# Point Mutations in a Minibinder Against a YdhG-like Domain-Containing Protein

## Sequences and site

Target, YdhG-like domain-containing protein from Geodermatophilaceae (possibly one domain of it): MDVDEWFAAAGDRAGELRRVDALVQAAAPGIDRQLVPVGSGQMLGYGMMPYRPRSAKETTTWPLLALAAQKRHLSLYVCAVVDGEYLAESRAAALGKVSCGKSCIRFTSLDRVDTVALDQLVRDAVASTADGRNAYSG

Starting minibinder, 67 residues: GFSRIDPPSNELAIEIFEGLLEDFDLEVEIKAKGEPRIYRLTMSNVRRILEEYESKPPVVYVREISN

The predicted pose of the binder on its target:
């Protein structure tokens, strides 16, 4: 399955997934995209970064950002800890009508999200990782 | 069968499982310390169960169950 097929397989969710994808690519021009396995399916990963799992001797990769669709929500994972804070959680109050955990932003539609704040969050996640300030990386 | 999940932090693992639990119940086998343990994860127990492993992140094998 490739990325275009992944969008197509999302049925009713495809339009919203493409809107979020467009926002991420606008905020991070040229960011690499690939499907990342999760359970029996995939999520759309952006900006694969190295990390060393605590249970392994080898470095592997994980996406800085990941986009998934569930029955009732879209989920955008922001895999960044910057200056001792989960970056997504630190921005939660500005993101609009979302459910925001430490790393995961869940929303029913991009229409309920403050997209200026989300754009800034994505830009900051990318910049922090490039600057070596993202504690998830490495 | 089972799929392996090994995200960079236990908190991210919890949040990924919460997403999967929207669509499925989950059966997980956690191989960390001592004997492997098998759990039926639900939205109400996923955080409690995975927080027991925070100091030594486990390798988690996941099977999705229709609900």
């Amino acid at each position: 399955m490739d990325v275009d097929e992944w969008f197509a397989a999302a049925g009713d969710r495809a339009g919203e997934l493409r809107r979020v994808d467009a926002l991420v690519q606008a905020a991070a021009p040229g960011i690499d995209r690939q499907l990342v396995p999760v359970g029996s399916g995939q999520m759309l990963g952006y900006g694969m970064m190295p990390y060393r799992p605590r249970s392994a001797k080898e470095t592997t990769t994980w996406p800085l950002l990941a986009l998934a669709a569930q029955k009732r929500h879209l989920s955008l994972y922001v895999c960044a800890v910057v200056d001792g804070e989960y970056l997504a959680e630190s921005r939660a109050a500005a993101l609009g009508k979302v459910s925001c955990g430490k790393s995961c932003i869940r929303f029913t539609s991009l229409d309920r999200v403050d997209t200026v704040a989300l754009d800034q969050l994505v830009r900051d996640a990318v910049a922090s990782t490039a600057d070596g300030r993202n504690a998830y990386s490495g | 069968g089972f799929s392996r999940i090994d995200p960079p932090s236990n908190e991210l693992a919890i949040e990924i499982f919460e997403g999967l639990l929207e669509d499925f119940d989950l059966e997980v086998e956690i191989k960390a310390k001592g004997e492997p343990r098998i759990y039926r994860l639900t939205m109400s127990n996923v955080r409690r169960i995975l927080e027991e492993y925070e100091s030594k992140p486990p390798v988690v094998y996941v099977r999705e169950i229709s609900n």

The target site combined an aromatic patch with polar, partly charged surroundings. In the starting design, Leu12 and Ile16 on the binder's first helix, together with Pro7 and Pro8 in the loop before it, covered the target's Trp62, Tyr77, Cys79 and Tyr51. Further along the same helix, binder Glu15 met target residues Lys102 to Cys104, and binder Asp23 met target Gln70 and Lys71. At another edge, binder Glu64, on strand 4, bonded to target Ser40, while binder Pro57 lay against target Arg54. All structures and binding effects described here were computed, and none was measured in an experiment.

Each mutant was compared with the running best, which at first was the starting design.

## 1. L12Q

The L12Q mutant, altered in the middle of helix 1, was far inferior by the score, and the starting design remained the running best. Binder Leu12 had rested on target Trp62, Tyr77 and Cys79. With Gln12, the model no longer settled on a reliable binding arrangement. A likely reason is that a polar side chain was a poor substitute for a greasy one against this largely aromatic surface.

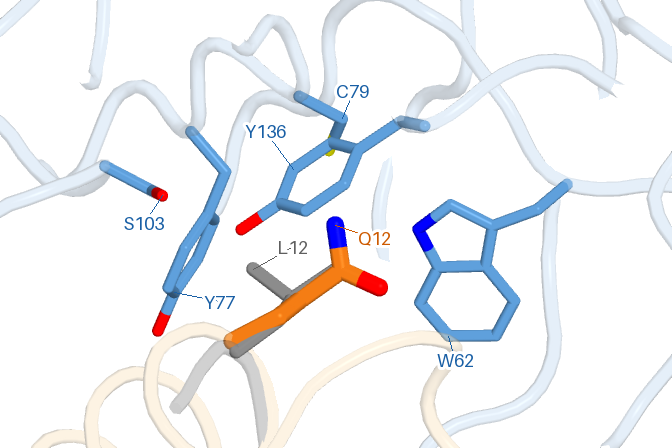
Gln12 (orange) is laid onto the earlier design's pose over Leu12 (gray), with target residues Trp62, Tyr77, Cys79, Ser103 and Tyr136 in blue. Dashes in these pictures mark polar contacts in a single prediction; the text counts only contacts that most of the models share.

## 2. D23Q

The D23Q mutation, near the end of helix 1, was disfavored by the calculation and was not kept. The side chain of binder Asp23 had hydrogen-bonded to the backbone of target Lys71 and touched target Gln70. Gln23 kept only contact with Lys71. Elsewhere, binder Glu18 gained a salt bridge with target Arg106 and binder Glu22 a hydrogen bond to target His73, but the overall prediction still fell. Losing a negative charge beside a lysine may have contributed.

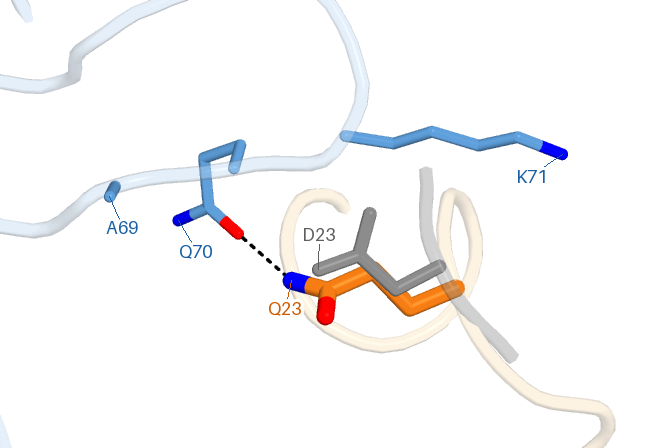
The D23Q close-up shows target residues Ala69, Gln70 and Lys71.

## 3. E64Y

With E64Y, on strand 4, the modelled interface deteriorated, so the starting design was retained. Binder Glu64 had hydrogen-bonded to both the backbone and the side chain of target Ser40 while lying against Gly39. The tyrosine version gave no dependable pose. Tyr64 was bulkier and uncharged, and probably could not replace the compact, acidic side chain at this small, polar spot.

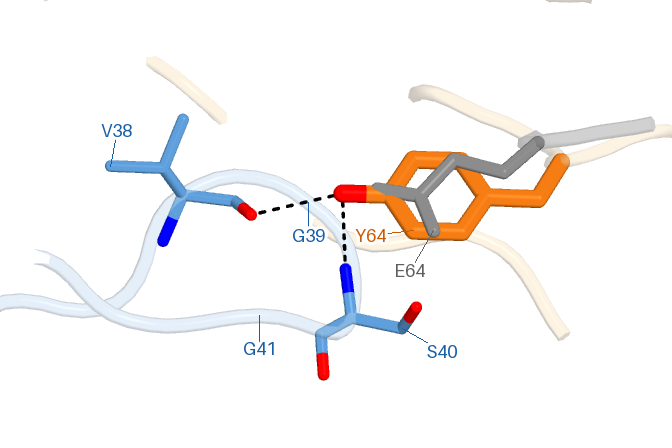
The E64Y close-up shows target residues Val38, Gly39, Ser40 and Gly41.

## 4. P57N

The P57N mutant, changed in a binder loop, was predicted to bind better than the starting design and became the running best. Both Pro57 and Asn57 lay against target Arg54, so the listed contacts did not account for the gain. One possibility is that a polar side chain suited the charged arginine better than proline did.

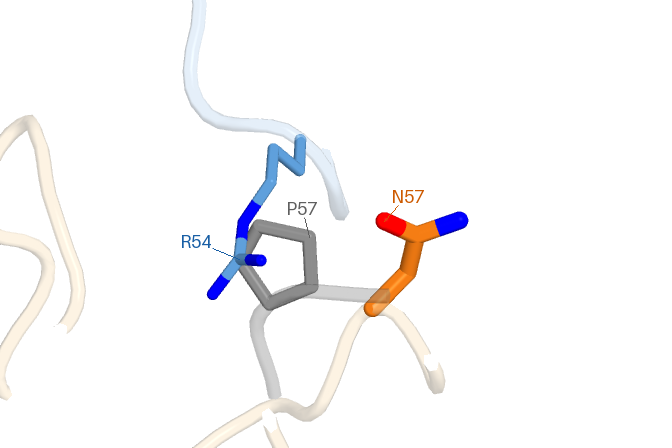
The P57N close-up shows target residue Arg54.

## 5. L12Q/V62F

The double mutant L12Q/V62F, combining a helix 1 mutation with one on strand 4, was far inferior by the score, and the running best was unchanged. Binder Leu12 now also touched target Tyr136, in addition to Trp62, Tyr77 and Cys79, whereas binder Val62 only grazed target Gly39. Neither replacement had a trustworthy position in the model. Because L12Q alone had already been strongly disfavored, the loss of the greasy Leu12 probably weighed heavily, but this mutant could not show what V62F did.

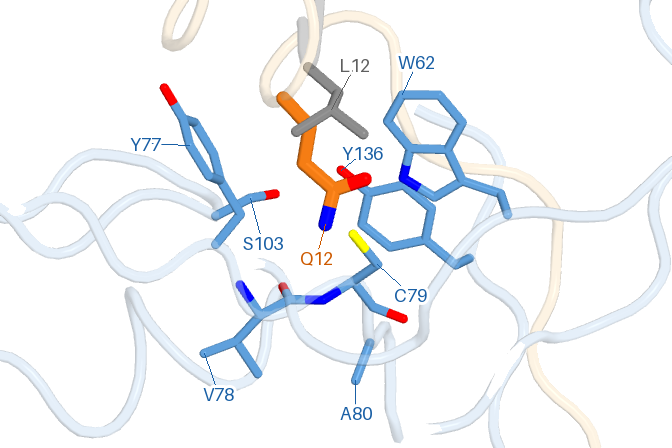
Gln12 is laid onto the earlier design's pose, with target residues Trp62, Tyr77, Val78, Cys79, Ala80, Ser103 and Tyr136 drawn.

## 6. E11Y/I16W

The calculation strongly disfavored E11Y/I16W, two mutations on helix 1, and the running best stayed in place. Binder Glu11 had lain against target Lys102, and binder Ile16 against target Trp62 and Tyr77. With both side chains replaced, the binding arrangement became unreliable. Two much larger aromatic side chains may have been too bulky for this closely packed helix face, although the mutant did not reveal which one was responsible.

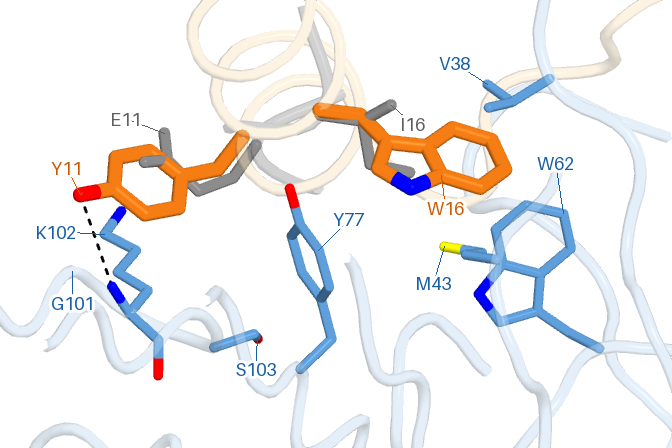
The E11Y/I16W close-up shows target residues Val38, Met43, Trp62, Tyr77, Gly101, Lys102 and Ser103.

## 7. S9N/N57D

The modelled interaction got stronger with S9N/N57D, two loop mutations, and this mutant became the running best. Binder Ser9 had made only slight contact with target Tyr136. The longer Asn9 lay against that tyrosine, and its side chain hydrogen-bonded to the tyrosine's backbone. At position 57, both Asn and Asp rested on target Arg54, where a negative charge would plausibly be welcome. The two mutations were never separated, so the gain belongs to the pair.

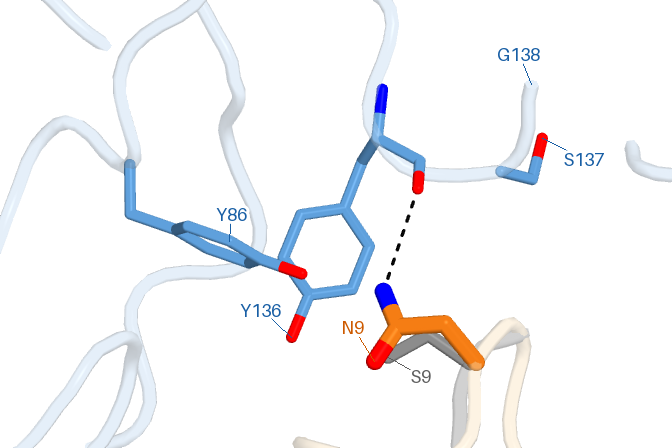
The S9N close-up shows target residues Tyr86, Tyr136, Ser137 and Gly138.

## 8. L12Q

Tested again in the newer background, L12Q was predicted to bind far worse, and the running best was kept. This time the model did place Gln12: it touched target Trp62 and Tyr136 and hydrogen-bonded to Tyr136, but the leucine's contacts with Tyr77 and Cys79 were gone. Binder Glu11 and Glu15 picked up several contacts nearby, including a hydrogen bond from Glu15 to target Ser103. The new polar contacts apparently did not make up for the lost greasy packing.

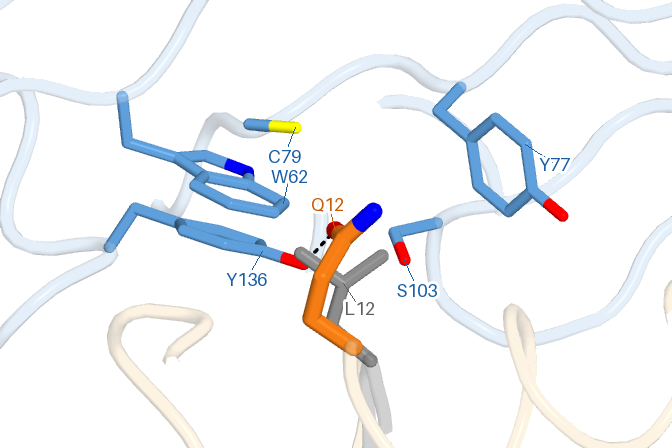
The L12Q close-up shows target residues Trp62, Tyr77, Cys79, Ser103 and Tyr136.

## 9. D6V

The D6V mutant, altered in the loop before helix 1, was inferior by the score and was set aside. The contacts offered no explanation. The binder's backbone at position 6 still hydrogen-bonded to target Tyr51, the side chain still touched target Pro53, and binder Ser3 even gained a hydrogen bond to the backbone of target Gly39. Perhaps a greasy side chain was simply less suitable here than a polar one.

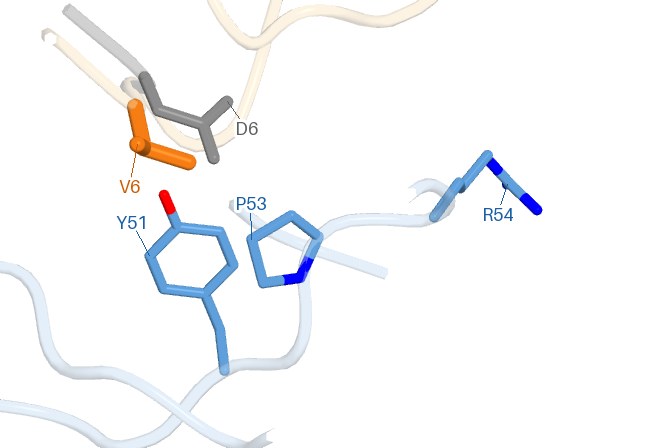
The D6V close-up shows target residues Tyr51, Pro53 and Arg54.

## 10. P8K

P8K, in the same loop, made the modelled interface much worse, and the running best did not change. Binder Pro8 had nestled among target Tyr51, Trp62, Tyr136 and Ser137. Lys8 had no reliable placement. A long, charged side chain was probably a poor match for a spot lined mainly with aromatic rings, where the compact proline had fitted.

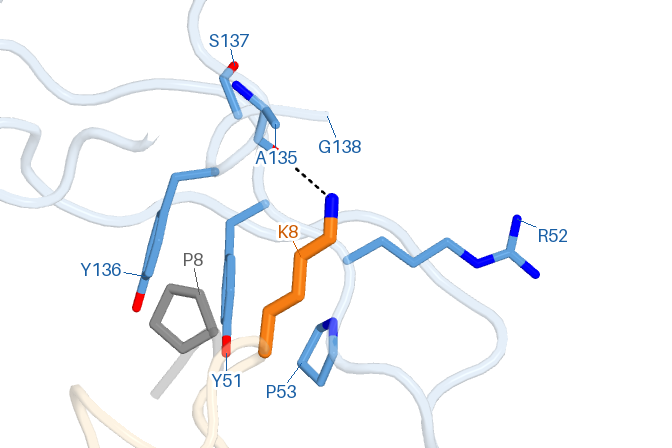
The P8K close-up shows target residues Tyr51, Arg52, Pro53, Ala135, Tyr136, Ser137 and Gly138.

## 11. D6N

The D6N mutant was level with the running best, which was therefore retained. The backbone hydrogen bond from binder position 6 to target Tyr51 survived, while the side chain's contact with target Pro53 disappeared. Binder Glu22 gained contact with target Arg72 and a hydrogen bond to His73. Asparagine is close to aspartate in size and also polar, which may be why the change was tolerated; a negative charge did not seem essential here.

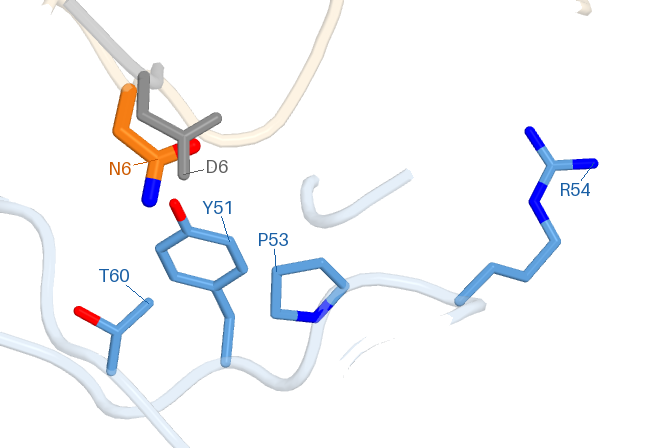
The D6N close-up shows target residues Tyr51, Pro53, Arg54 and Thr60.

## 12. E15Q

E15Q, on helix 1, was strongly disfavored by the calculation and was not carried forward. The contacts changed surprisingly little. Gln15 still touched target Gly101 and Cys104, and its side chain still hydrogen-bonded to the backbone of Ser103 and Cys104, but the bond to the backbone of Lys102 was lost. Since glutamine is nearly the same size as glutamate, the missing negative charge, close to target Lys102 and Arg106, is the likeliest cause.

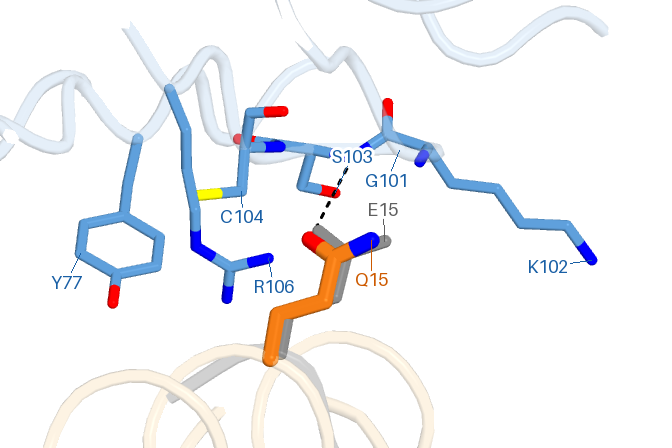
The E15Q close-up shows target residues Tyr77, Gly101, Lys102, Ser103, Cys104 and Arg106.

## 13. E11D

By the score, the E11D mutant was neither better nor worse in any meaningful way, and the running best stayed. Binder Glu11 had touched target Lys102. The shorter Asp11 formed a salt bridge with that lysine and also contacted and hydrogen-bonded to target Tyr86. These extra contacts brought no predicted gain, for reasons the model did not reveal. The acidic character of the position was preserved, which may explain why nothing was lost.

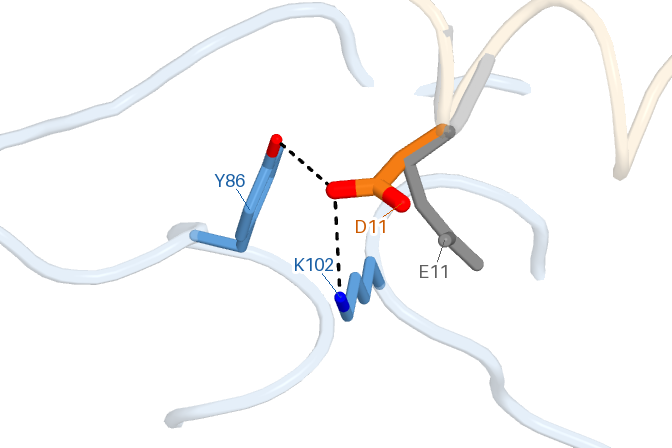
The E11D close-up shows target residues Tyr86 and Lys102.

## 14. E15A

The E15A mutant was predicted to bind far worse, leaving the running best as it was. Binder Glu15 had used its side chain to hydrogen-bond to the backbone of target Lys102, Ser103 and Cys104. Alanine cannot form such side-chain bonds and carries no charge, and the model found no convincing pose for it. Together with E15Q, this result suggested that the acidic group itself mattered.

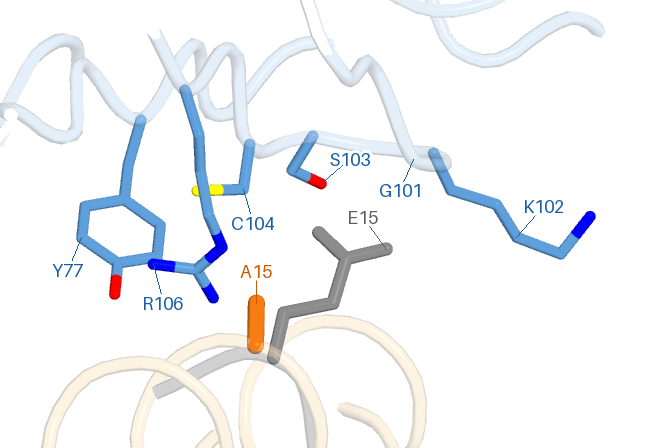
Ala15 is laid onto the earlier design's pose, with target residues Tyr77, Gly101, Lys102, Ser103, Cys104 and Arg106 drawn.

## 15. V62F

V62F, now tested on its own on strand 4, was favored by the calculation and became the running best. Binder Val62 had only brushed target Gly39, whereas Phe62 lay against both Val38 and Gly39. The larger greasy side chain probably covered more of this surface. Binder Glu15 also gained a backbone hydrogen bond to target Tyr77, and binder Glu22 a hydrogen bond to His73.

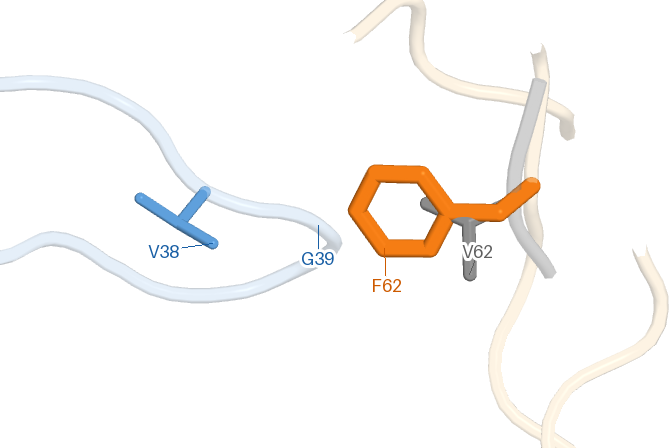
The V62F close-up shows target residues Val38 and Gly39.

## 16. F24N

With F24N, in the loop after helix 1, the modelled interaction got weaker, and the running best was kept. Neither Phe24 nor Asn24 had a lasting contact with the target, and the only change listed was that binder Glu64 lost its packing against target Ser40. That hardly explains the result. Phe24 may instead have supported the binder's own structure, though this was not tested.

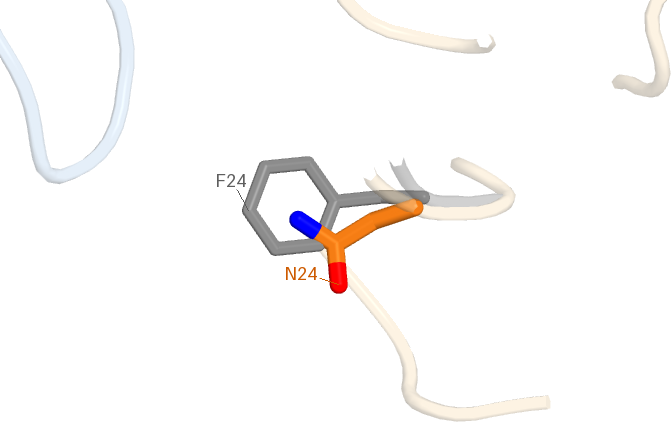
The F24N close-up shows the old and new side chains, with no target residue near enough to be drawn.

## 17. E52R

The E52R mutant, changed on helix 2, was practically equal to the running best, which was retained. Neither side chain held a stable contact with the target. The backbone hydrogen bond from binder Glu15 to target Tyr77 disappeared, without a noticeable predicted cost. Position 52 probably lay too far from the target for even a reversal of charge to matter much.

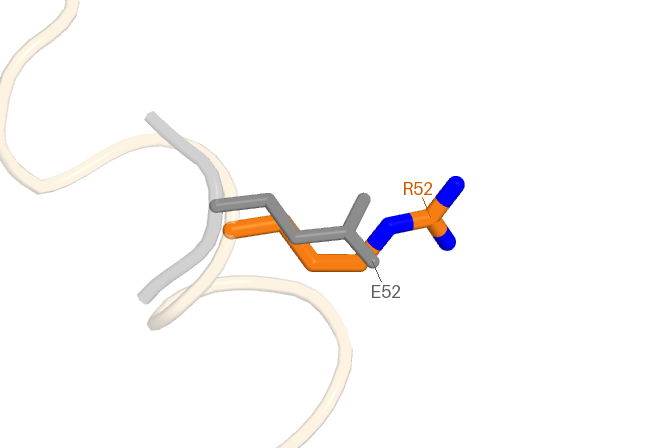
The E52R close-up shows the old and new side chains, with no target residue near enough to be drawn.

## 18. L12Q/K33G

L12Q/K33G, pairing the helix 1 mutation with one in a distant loop, was inferior by the score, and the running best stood. Gln12 again hydrogen-bonded to target Tyr136 and touched Trp62, but missed Tyr77 and Cys79. Position 33 had no steady target contact before or after. The lost greasy packing at position 12 is the likelier source of the decline, while the separate effect of K33G remained unknown.

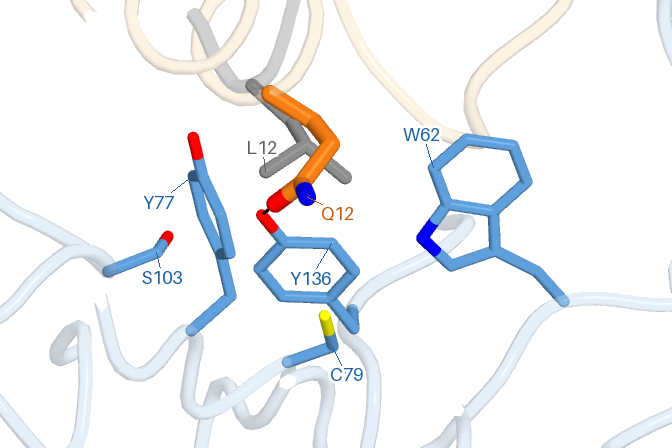
The L12Q close-up shows target residues Trp62, Tyr77, Cys79, Ser103 and Tyr136.

## 19. D23T

D23T, near the end of helix 1, was predicted to bind worse and was not adopted. Binder Asp23 had touched target Gln70 and Lys71 and hydrogen-bonded to the lysine's backbone; Thr23 barely reached Lys71. Binder Glu15 and Glu22 each lost a contact as well. As with D23Q, removal of the negative charge near Lys71 may have been harmful.

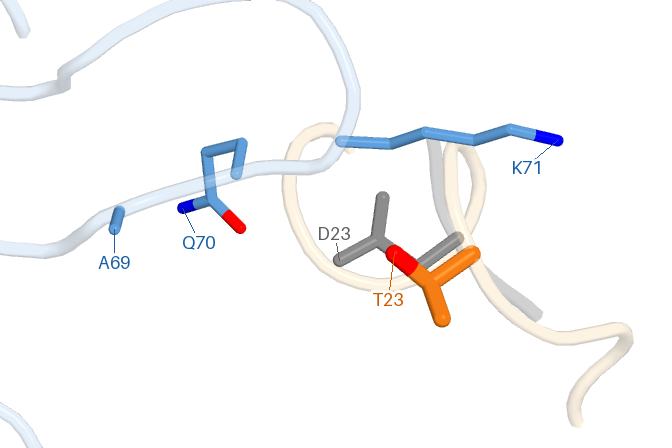
The D23T close-up shows target residues Ala69, Gln70 and Lys71.

## Overall best

The overall best was the V62F mutant, which carried S9N, P57D and V62F relative to the starting design. It was predicted to bind far better than that design, with a confidently modelled interface. In its final model, binder Asp57 formed a salt bridge with target Arg54.

Final design: GFSRIDPPNNELAIEIFEGLLEDFDLEVEIKAKGEPRIYRLTMSNVRRILEEYESKDPVVYFREISN

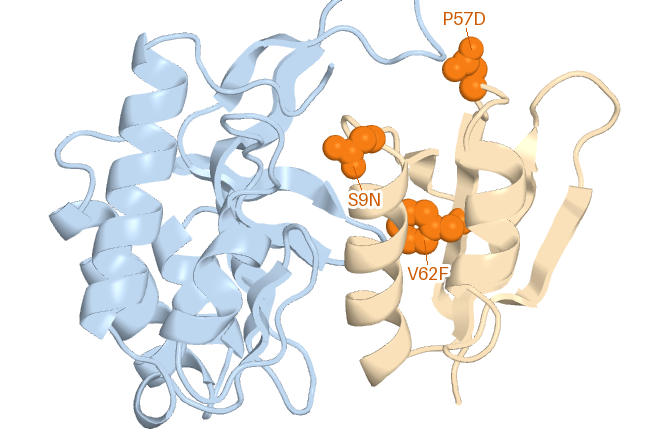
The whole final complex is shown with the target in pale blue, the binder in pale orange and the side chains that differ from the start as orange spheres.

## What this target wants from a binder

The predictions favored a greasy core on helix 1, set against target Trp62, Tyr77, Cys79 and Tyr136. Leucine at position 12 was central: glutamine lost in every mutant that contained it, even when it hydrogen-bonded to Tyr136. Compact Pro8 was strongly preferred to lysine. Ile16 belonged to the same core, but the warning against a larger aromatic there is tentative, because I16W was tried only together with E11Y.

Around that core, the predictions favored acidic side chains. Glu15 was the clearest case, since both glutamine and alanine were far worse beside target Lys102 to Arg106. Asp23 was preferred to glutamine and threonine near Lys71, and Glu64 to tyrosine at Ser40. Position 11 accepted either acid. Position 6 tolerated asparagine as well as aspartate, but not valine.

At the edges, phenylalanine at position 62 was favored over valine against target Val38 and Gly39. Asparagine at position 57 was favored over proline beside Arg54. Asn9 and Asp57 improved the prediction as a pair, so their separate contributions remain open.

The main things to avoid were polar or charged replacements in the aromatic patch and the loss of acidic groups at positions 15 and 23. Residues without target contact also deserved some care: E52R was harmless, but F24N was not. A new hydrogen bond or salt bridge was no guarantee of a better prediction, as L12Q, D23Q and E11D all showed.